# Nanobody mutations against a Bacteroidota ribonuclease P protein

The starting design is a 117-residue nanobody directed at the protein component of ribonuclease P from Bacteroidota. All structures are computer models, and every effect on binding is predicted from them, not measured.

Target sequence: MVERQRFTFKKEERVTGNKRISALFAHGASFLVYPFKVVFYDYECAVSGPVSVLVSIPKKRLRRATARNRMKRLVREAYRINKELIPSDLLPDNRRVDIAFIYIKDELSGYDKVERSICKSLREISSKLKAERAKC

Starting nanobody: QVQLVESGGGLVQPGGSLRLSCAASRSLSFLNNVGWYRQAPGKERESVASHIFLLSPKYADSVKGRFTISRDNAKNTVYLQMNSLKPEDTAVYYCTTYDGRRKTESWGQGTQVTVSS

The two are predicted to dock like this:
Amino acid sequence: MVERQRFTFKKEERVTGNKRISALFAHGASFLVYPFKVVFYDYECAVSGPVSVLVSIPKKRLRRATARNRMKRLVREAYRINKELIPSDLLPDNRRVDIAFIYIKDELSGYDKVERSICKSLREISSKLKAERAKC
Amino acid sequence: QVQLVESGGGLVQPGGSLRLSCAASRSLSFLNNVGWYRQAPGKERESVASHIFLLSPKYADSVKGRFTISRDNAKNTVYLQMNSLKPEDTAVYYCTTYDGRRKTESWGQGTQVTVSS
């Protein structure tokens, strides 16, 4: 009985998430690829991992939860299909890359527009990461 | 490099109000982290207020409830509304931002705020 509650409410998952999100927005590089504001943060981390993604669809942009959930699903789908646009060789050991896609349009977008924007965003991030790695 | 220009400082009586403005040379939509610092004579610079995009503003304990940071992205301007001013608030106030694309911190030249009878 006590074991289920321990696995569901780990403190490290909540504190780690808040600090990580704060660092992403405090230090990350921003650019616009309509209908998204894109923020990414490439940083040293003792625990290696894949690219991580945060999707934010603010209530002020889409008031209905069903619309926000639909947009989140479209962005995640576009990302899953296209995530190889950031090749794994740009993620050496002891580094992580976090990306936020923040919706800035006041109505729904179709999948084709979302996918084009996600792809362009990932290519821009890949280009910037290649430039950063070349300095080493 | 982002250039920041503060304005709105001056001499005010205790209990008064001032609104500081900070104009940025680049769109604030690219600058996720903005803030205000102050430095009183003979003291170290201290953070007064900060705002990271999508997060709640943070304030020094000495100014909580009296000061409010805000921004207007259309005007590329960061504000600090200062109410219930005290002599202890006398300082040069600096606007700051961090540009994650260039990995540079930028500071304005500062604006003097003097709270005195």

Residues are numbered sequentially along each chain, not by an antibody scheme. The nanobody's CDR2 lies against a target helix bearing Ser22, Phe25 and Ala26. CDR1 touches the same helix and reaches strand residues including Ser30 and Lys37. CDR3 meets the target's His27 and Ala29, and its Lys103 forms a salt bridge with the target's Glu132. Each candidate is compared with the parent sequence, the best design up to that point.

## 1. F53L/R101S

The nanobody's Phe53, in CDR2, packs against the target's Phe25, Lys37 and Ile102. Arg101, in CDR3, rests on the target's Ala29, near the like charge of Lys128. Computed binding is about unchanged, and the parent sequence stays.

Leu53 only grazes its old partners, Ser101 hydrogen-bonds to the target's Ser30 backbone, and the nanobody's Asn32 loses its bond to the Phe25 backbone. Relief of charge repulsion may offset the thinner packing.

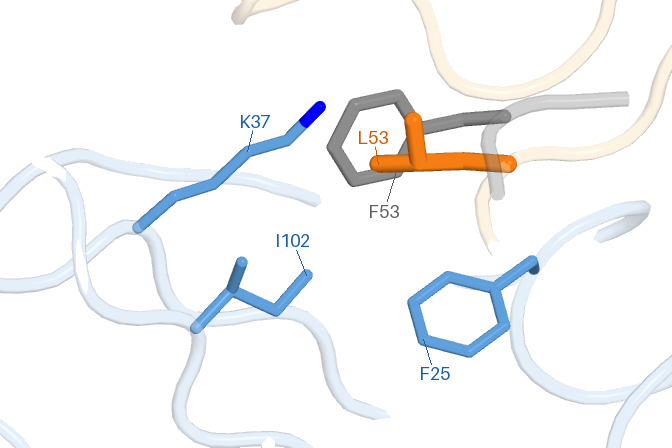
F53L near target Phe25, Lys37 and Ile102, with the old side chain gray, the new one orange and target residues blue. Throughout, dashed lines are the polar contacts of just the one model drawn; the discussion ignores those that don't recur across predictions.

## 2. F30V/N32S

In CDR1, Phe30 packs on the target's Phe31 and Leu32. Asn32 touches the target's Phe25 and hydrogen-bonds to its backbone, as well as to Ser30 and Lys37. The candidate scores below the parent sequence and is dropped.

The model finds no reliable pose. Both replacements are smaller and may fall short of their partners, but their effects cannot be separated.

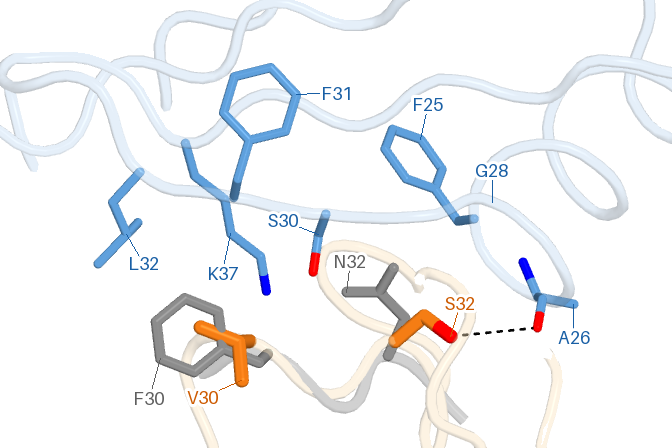
F30V/N32S near target Phe25, Ser30, Phe31, Leu32 and Lys37.

## 3. N33P/R101F

Asn33, in CDR1, touches the target's Ala26, while Arg101 still sits on Ala29 near Lys128. By the model, this candidate is far more likely to bind, and it becomes the parent sequence.

The pose shifts. Pro33 packs on the target's Phe25, and the Phe101 backbone hydrogen-bonds to Ser30. The nanobody's Phe30 leaves target Leu32 for Ile102, and its Leu31 gains packing on Lys37 and Ile102. Hydrogen bonds from the nanobody's Ser29 backbone to Lys37, and from Asn32 to the Phe25 backbone, are lost. Proline may brace CDR1 while phenylalanine removes a repulsive charge, though neither mutation can be credited alone.

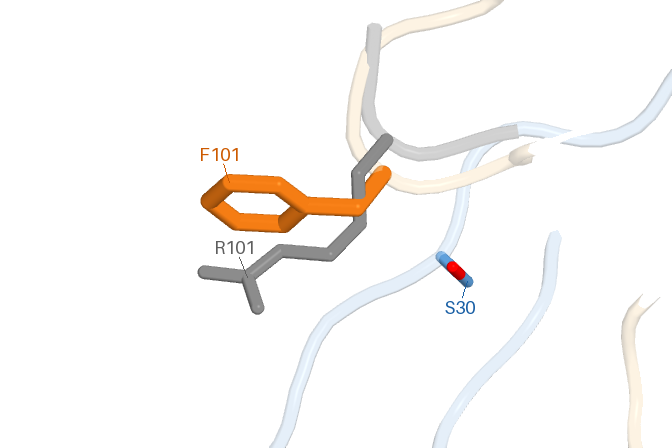
R101F beside target Ser30, with the old nanobody laid onto the new pose.

## 4. F30G/G100R

The nanobody's Phe30 now lies on the target's Ile102 and Ile104, and Gly100, in CDR3, makes a backbone-to-backbone hydrogen bond with target Ser30. Computed binding goes down sharply, so neither mutation is kept.

No convincing pose emerges. Glycine removes a hydrophobic side chain, and arginine adds bulk and positive charge against an already basic protein. Either could be responsible.

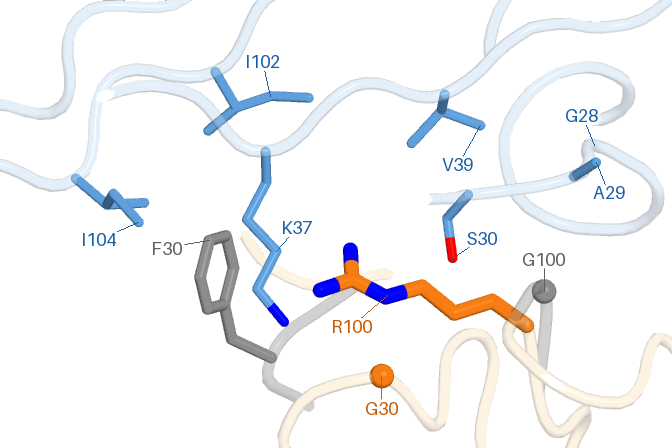
F30G/G100R laid onto the earlier pose, near target Ser30, Lys37, Ile102 and Ile104.

## 5. F30L

Here only the nanobody's Phe30 changes, trading the ring that covers the target's Ile102 and Ile104 for an aliphatic side chain. The predicted effect is strongly negative, and phenylalanine stays.

The complex cannot be modelled with confidence. Hydrophobicity alone seems insufficient here: the ring's size and flat face probably matter, consistent with the candidates carrying valine and glycine.

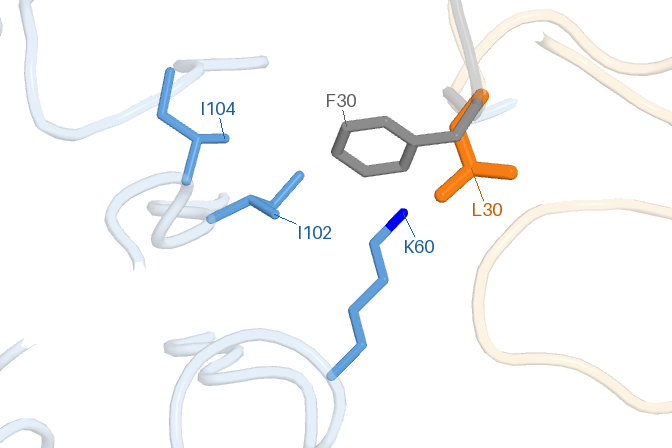
F30L near target Lys60, Ile102 and Ile104.

## 6. L54G

The nanobody's Leu54, in CDR2, packs against the target's Phe25, Leu54 and Ser56. Replacing it with glycine is predicted to impair binding severely, and the mutation is discarded.

The model settles on no dependable arrangement. Losing the side chain probably leaves a hydrophobic gap between the target's helix and strand, and may loosen the loop.

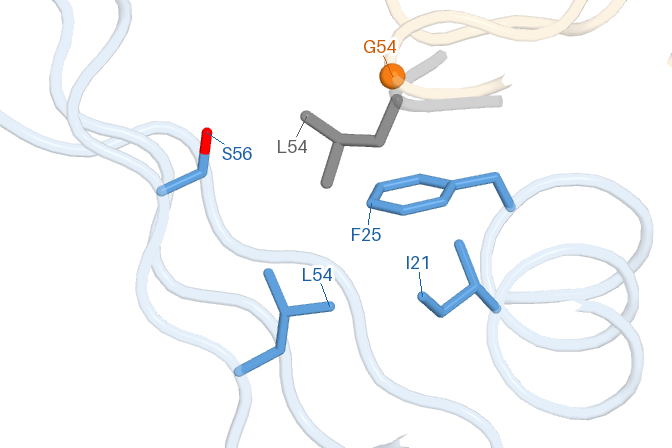
L54G laid onto the earlier pose, near target Ile21, Phe25, Leu54 and Ser56.

## 7. G100Q

The nanobody's Gly100 meets the target's Ser30 through a backbone hydrogen bond, with no side chain to contribute. The glutamine candidate scores far above the parent sequence and takes its place.

Gln100 keeps that bond, packs on the target's Gly28, Ala29 and Ser30, and hydrogen-bonds to the Phe25 backbone. The nanobody's Pro33 also gains contact with Ala26. The neutral amide probably fills vacant space while satisfying a backbone group near the end of the helix.

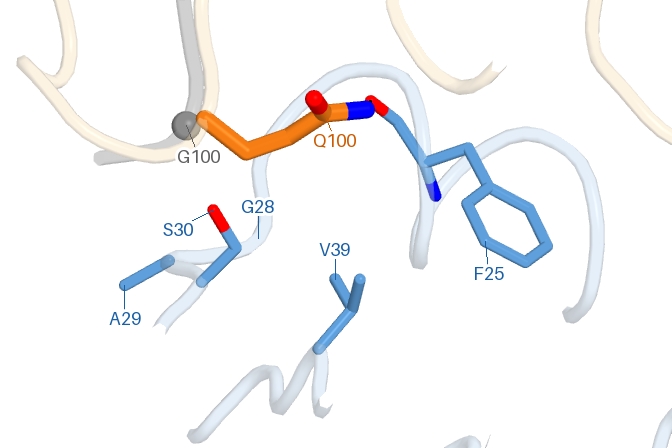
G100Q among target Phe25, Gly28, Ala29, Ser30 and Val39.

## 8. P33R

Pro33 of CDR1 rests on the target's Phe25 and Ala26. With arginine there, the nanobody is much less likely to bind, by the model, so proline remains.

No trustworthy pose is found. A long, charged side chain probably fits poorly against this nonpolar patch, and the loop also loses proline's backbone restraint.

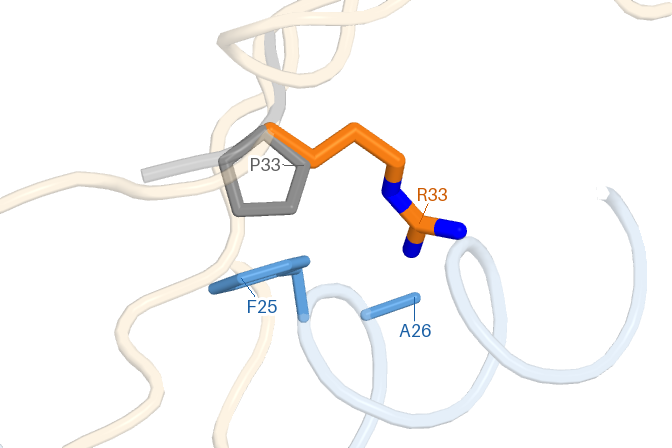
P33R laid onto the earlier pose, beside target Phe25 and Ala26.

## 9. L54F/Y98M

The nanobody's Leu54 packs on the target's Phe25 and Leu54. Tyr98, in CDR3, lies on the target's Ala26 and His27 and hydrogen-bonds to the backbone of His27 and Gly28. Computed binding goes down steeply, leaving the parent sequence in place.

The pose is too uncertain to read. Phenylalanine may crowd the space leucine fills, and methionine lacks tyrosine's hydroxyl, but this pair does not separate the two effects.

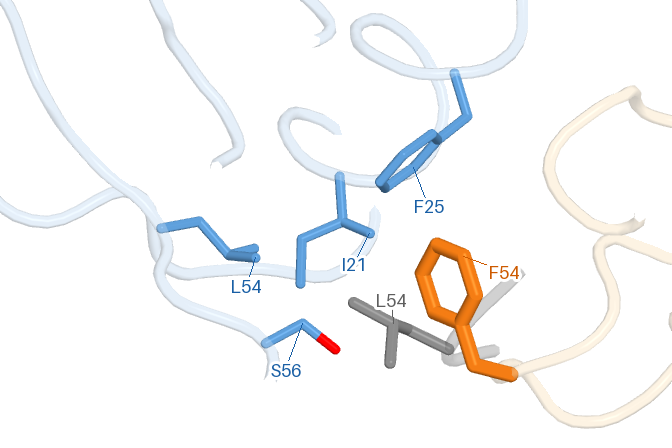
L54F laid onto the earlier pose, near target Ile21, Phe25, Leu54 and Ser56.

## 10. P33V/L55Q

Pro33 contacts the target's Phe25 and Ala26, while Leu55, in CDR2, lies along the helix at Asn18, Ile21 and Ser22. The candidate scores far below the parent sequence and is set aside.

The model cannot place it reliably. Valine is compact and nonpolar but lacks proline's ring, and glutamine brings a polar group toward the target's Ile21. Either or both may account for the drop.

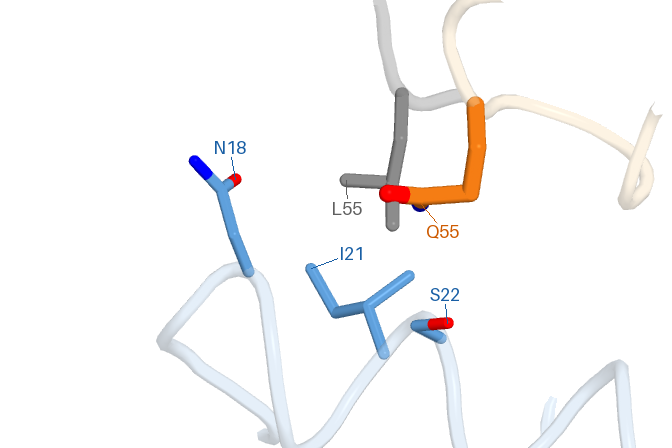
L55Q near target Asn18, Ile21 and Ser22.

## 11. F53S

The nanobody's Phe53 now packs on the target's Phe25, Ser56 and Ile102. Serine at this position is predicted to impair binding greatly and is not carried forward.

No well-defined complex results. A small polar side chain probably leaves this largely hydrophobic surface uncovered. Leucine made little predicted difference alongside R101S in the starting design, so nonpolar bulk may matter more than aromaticity.

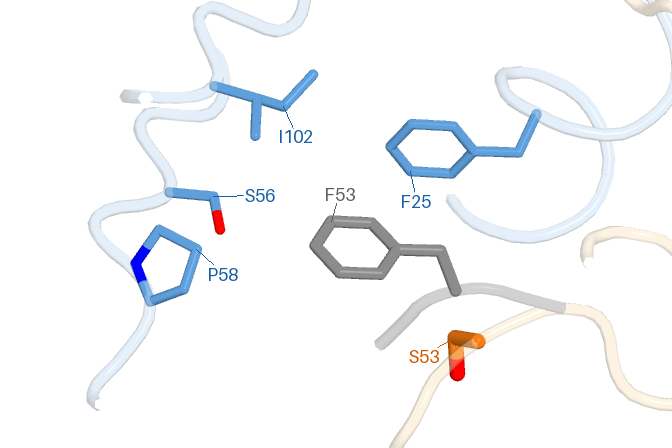
F53S laid onto the earlier pose, near target Phe25, Ser56, Pro58 and Ile102.

## 12. Y98M

This mutation alone replaces the nanobody's Tyr98, which packs on the target's Ala26 and His27 and bonds to the His27 and Gly28 backbone. The predicted effect is large and negative, so tyrosine stays.

Met98 only brushes Ala26. The nanobody's Ser29 loses its hydrogen bond to Lys37, Pro33 leaves Phe25, and Gln100 leaves Gly28. New packing of its Phe30 on Ile104, and of Leu31 and Gln100 on Phe25, does not appear to compensate. Tyrosine's ring and hydroxyl probably secure this edge of the interface. Y98M could therefore explain candidate 9 by itself, leaving L54F unresolved.

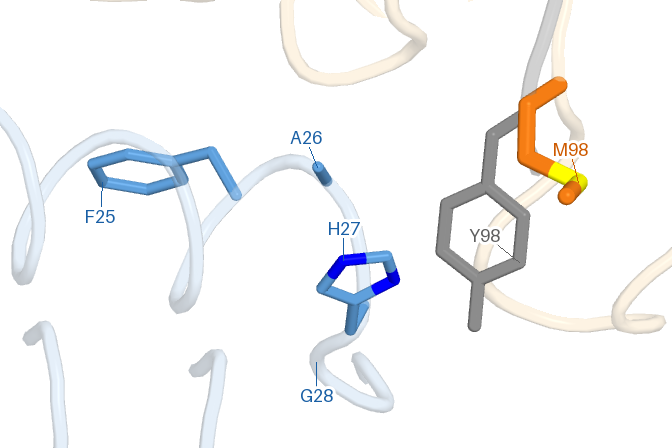
Y98M beside target Phe25, Ala26, His27 and Gly28.

## 13. S29A

In the parent sequence, Ser29 of CDR1 hydrogen-bonds to the target's Lys37, and alanine removes its hydroxyl. By the model, the candidate is far less likely to bind, and it is not retained.

Its pose is unreliable. The hydroxyl may help position CDR1, although that bond alone does not readily explain so large a change.

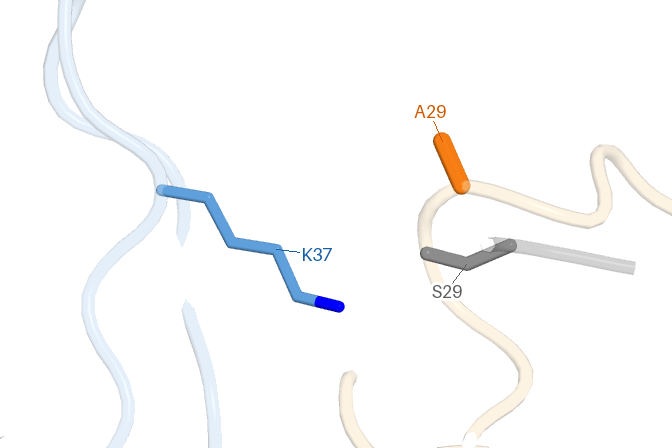
S29A beside target Lys37.

## 14. Q100M

The nanobody's Gln100 packs on the target's Gly28, Ala29 and Ser30 and hydrogen-bonds to the backbone of Phe25 and Ser30. With methionine, computed binding goes down markedly, so glutamine is kept.

Met100 retains the Ser30 backbone bond and packs on the target's Phe25, Gly28 and Val39. The hydrogen bond to Phe25 disappears, as does the contact between Pro33 and Ala26. Since the two side chains are similar in size, glutamine's advantage probably comes from its amide more than from filling space.

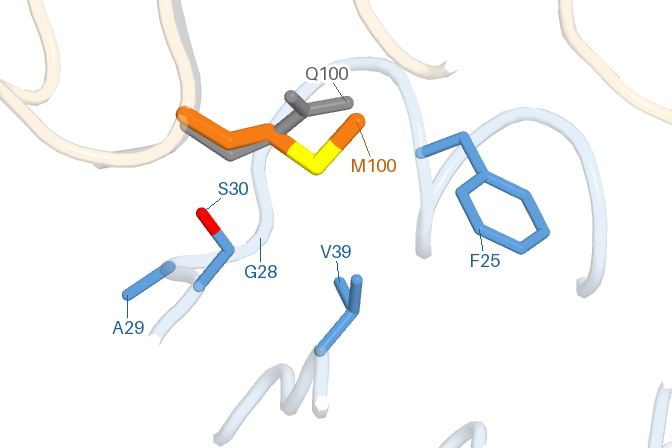
Q100M among target Phe25, Gly28, Ala29, Ser30 and Val39.

## 15. L54Q/Y98D

The nanobody's Leu54 sits against the target's Phe25 and Leu54, while Tyr98 engages Ala26, His27 and Gly28. This pair scores far below the parent sequence and is not adopted.

Again the model offers no credible pose. Glutamine puts an amide into a hydrophobic contact, and aspartate has neither tyrosine's ring nor its reach. Their separate contributions are unknown.

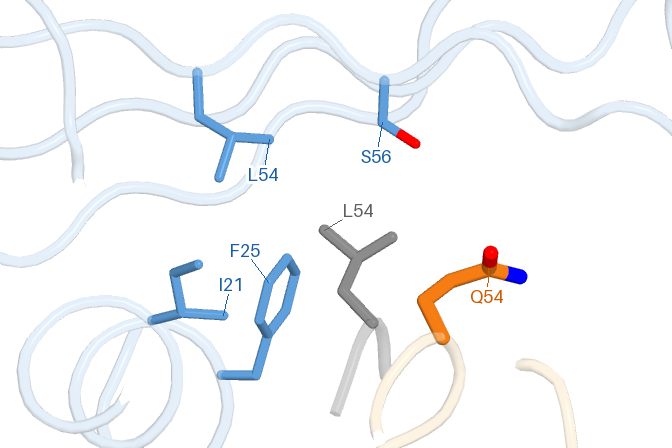
L54Q laid onto the earlier pose, near target Ile21, Phe25, Leu54 and Ser56.

## The final design and what the target favors

The best design is candidate 7, carrying N33P/G100Q/R101F. It scores far above the starting nanobody, and its interface is predicted with confidence.

Final nanobody: QVQLVESGGGLVQPGGSLRLSCAASRSLSFLNPVGWYRQAPGKERESVASHIFLLSPKYADSVKGRFTISRDNAKNTVYLQMNSLKPEDTAVYYCTTYDQFRKTESWGQGTQVTVSS

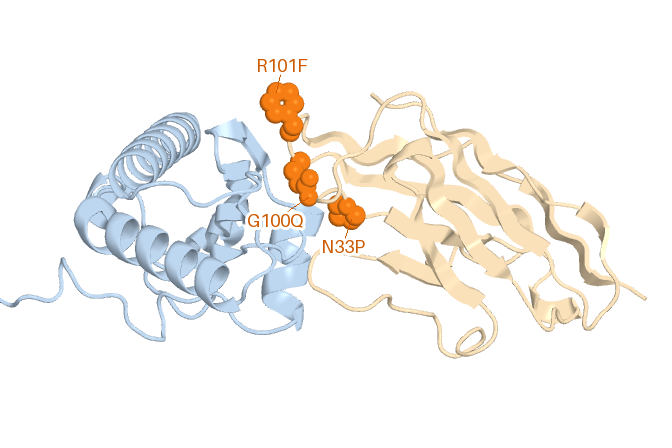
The whole final complex, with the target pale blue, the nanobody pale orange and side chains that differ from the start as orange spheres.

The predictions favor hydrophobic cover around the target's Phe25 and Ile102. On the nanobody, that means phenylalanine at 30, a bulky nonpolar residue at 53 and leucine at 54. Leu31, Ile52 and Leu55 extend this cover, though none was changed alone. Proline is the favored residue at 33, against the target's Phe25 and Ala26.

Along the edge of that patch, the predictions favor well-placed hydrogen bonds from the nanobody: the Gln100 amide to the Phe25 backbone, Tyr98 to the His27 and Gly28 backbone, and Ser29 to Lys37. Positions 100 and 101 also engage the target's Ser30 through their backbones, so a specific need for phenylalanine at 101 is not established.

The predictions argue against smaller side chains at 30, stripping the nonpolar bulk from 53 or 54, arginine at 33, and nonpolar substitutes for the hydrogen-bonding side chains at 29, 98 and 100.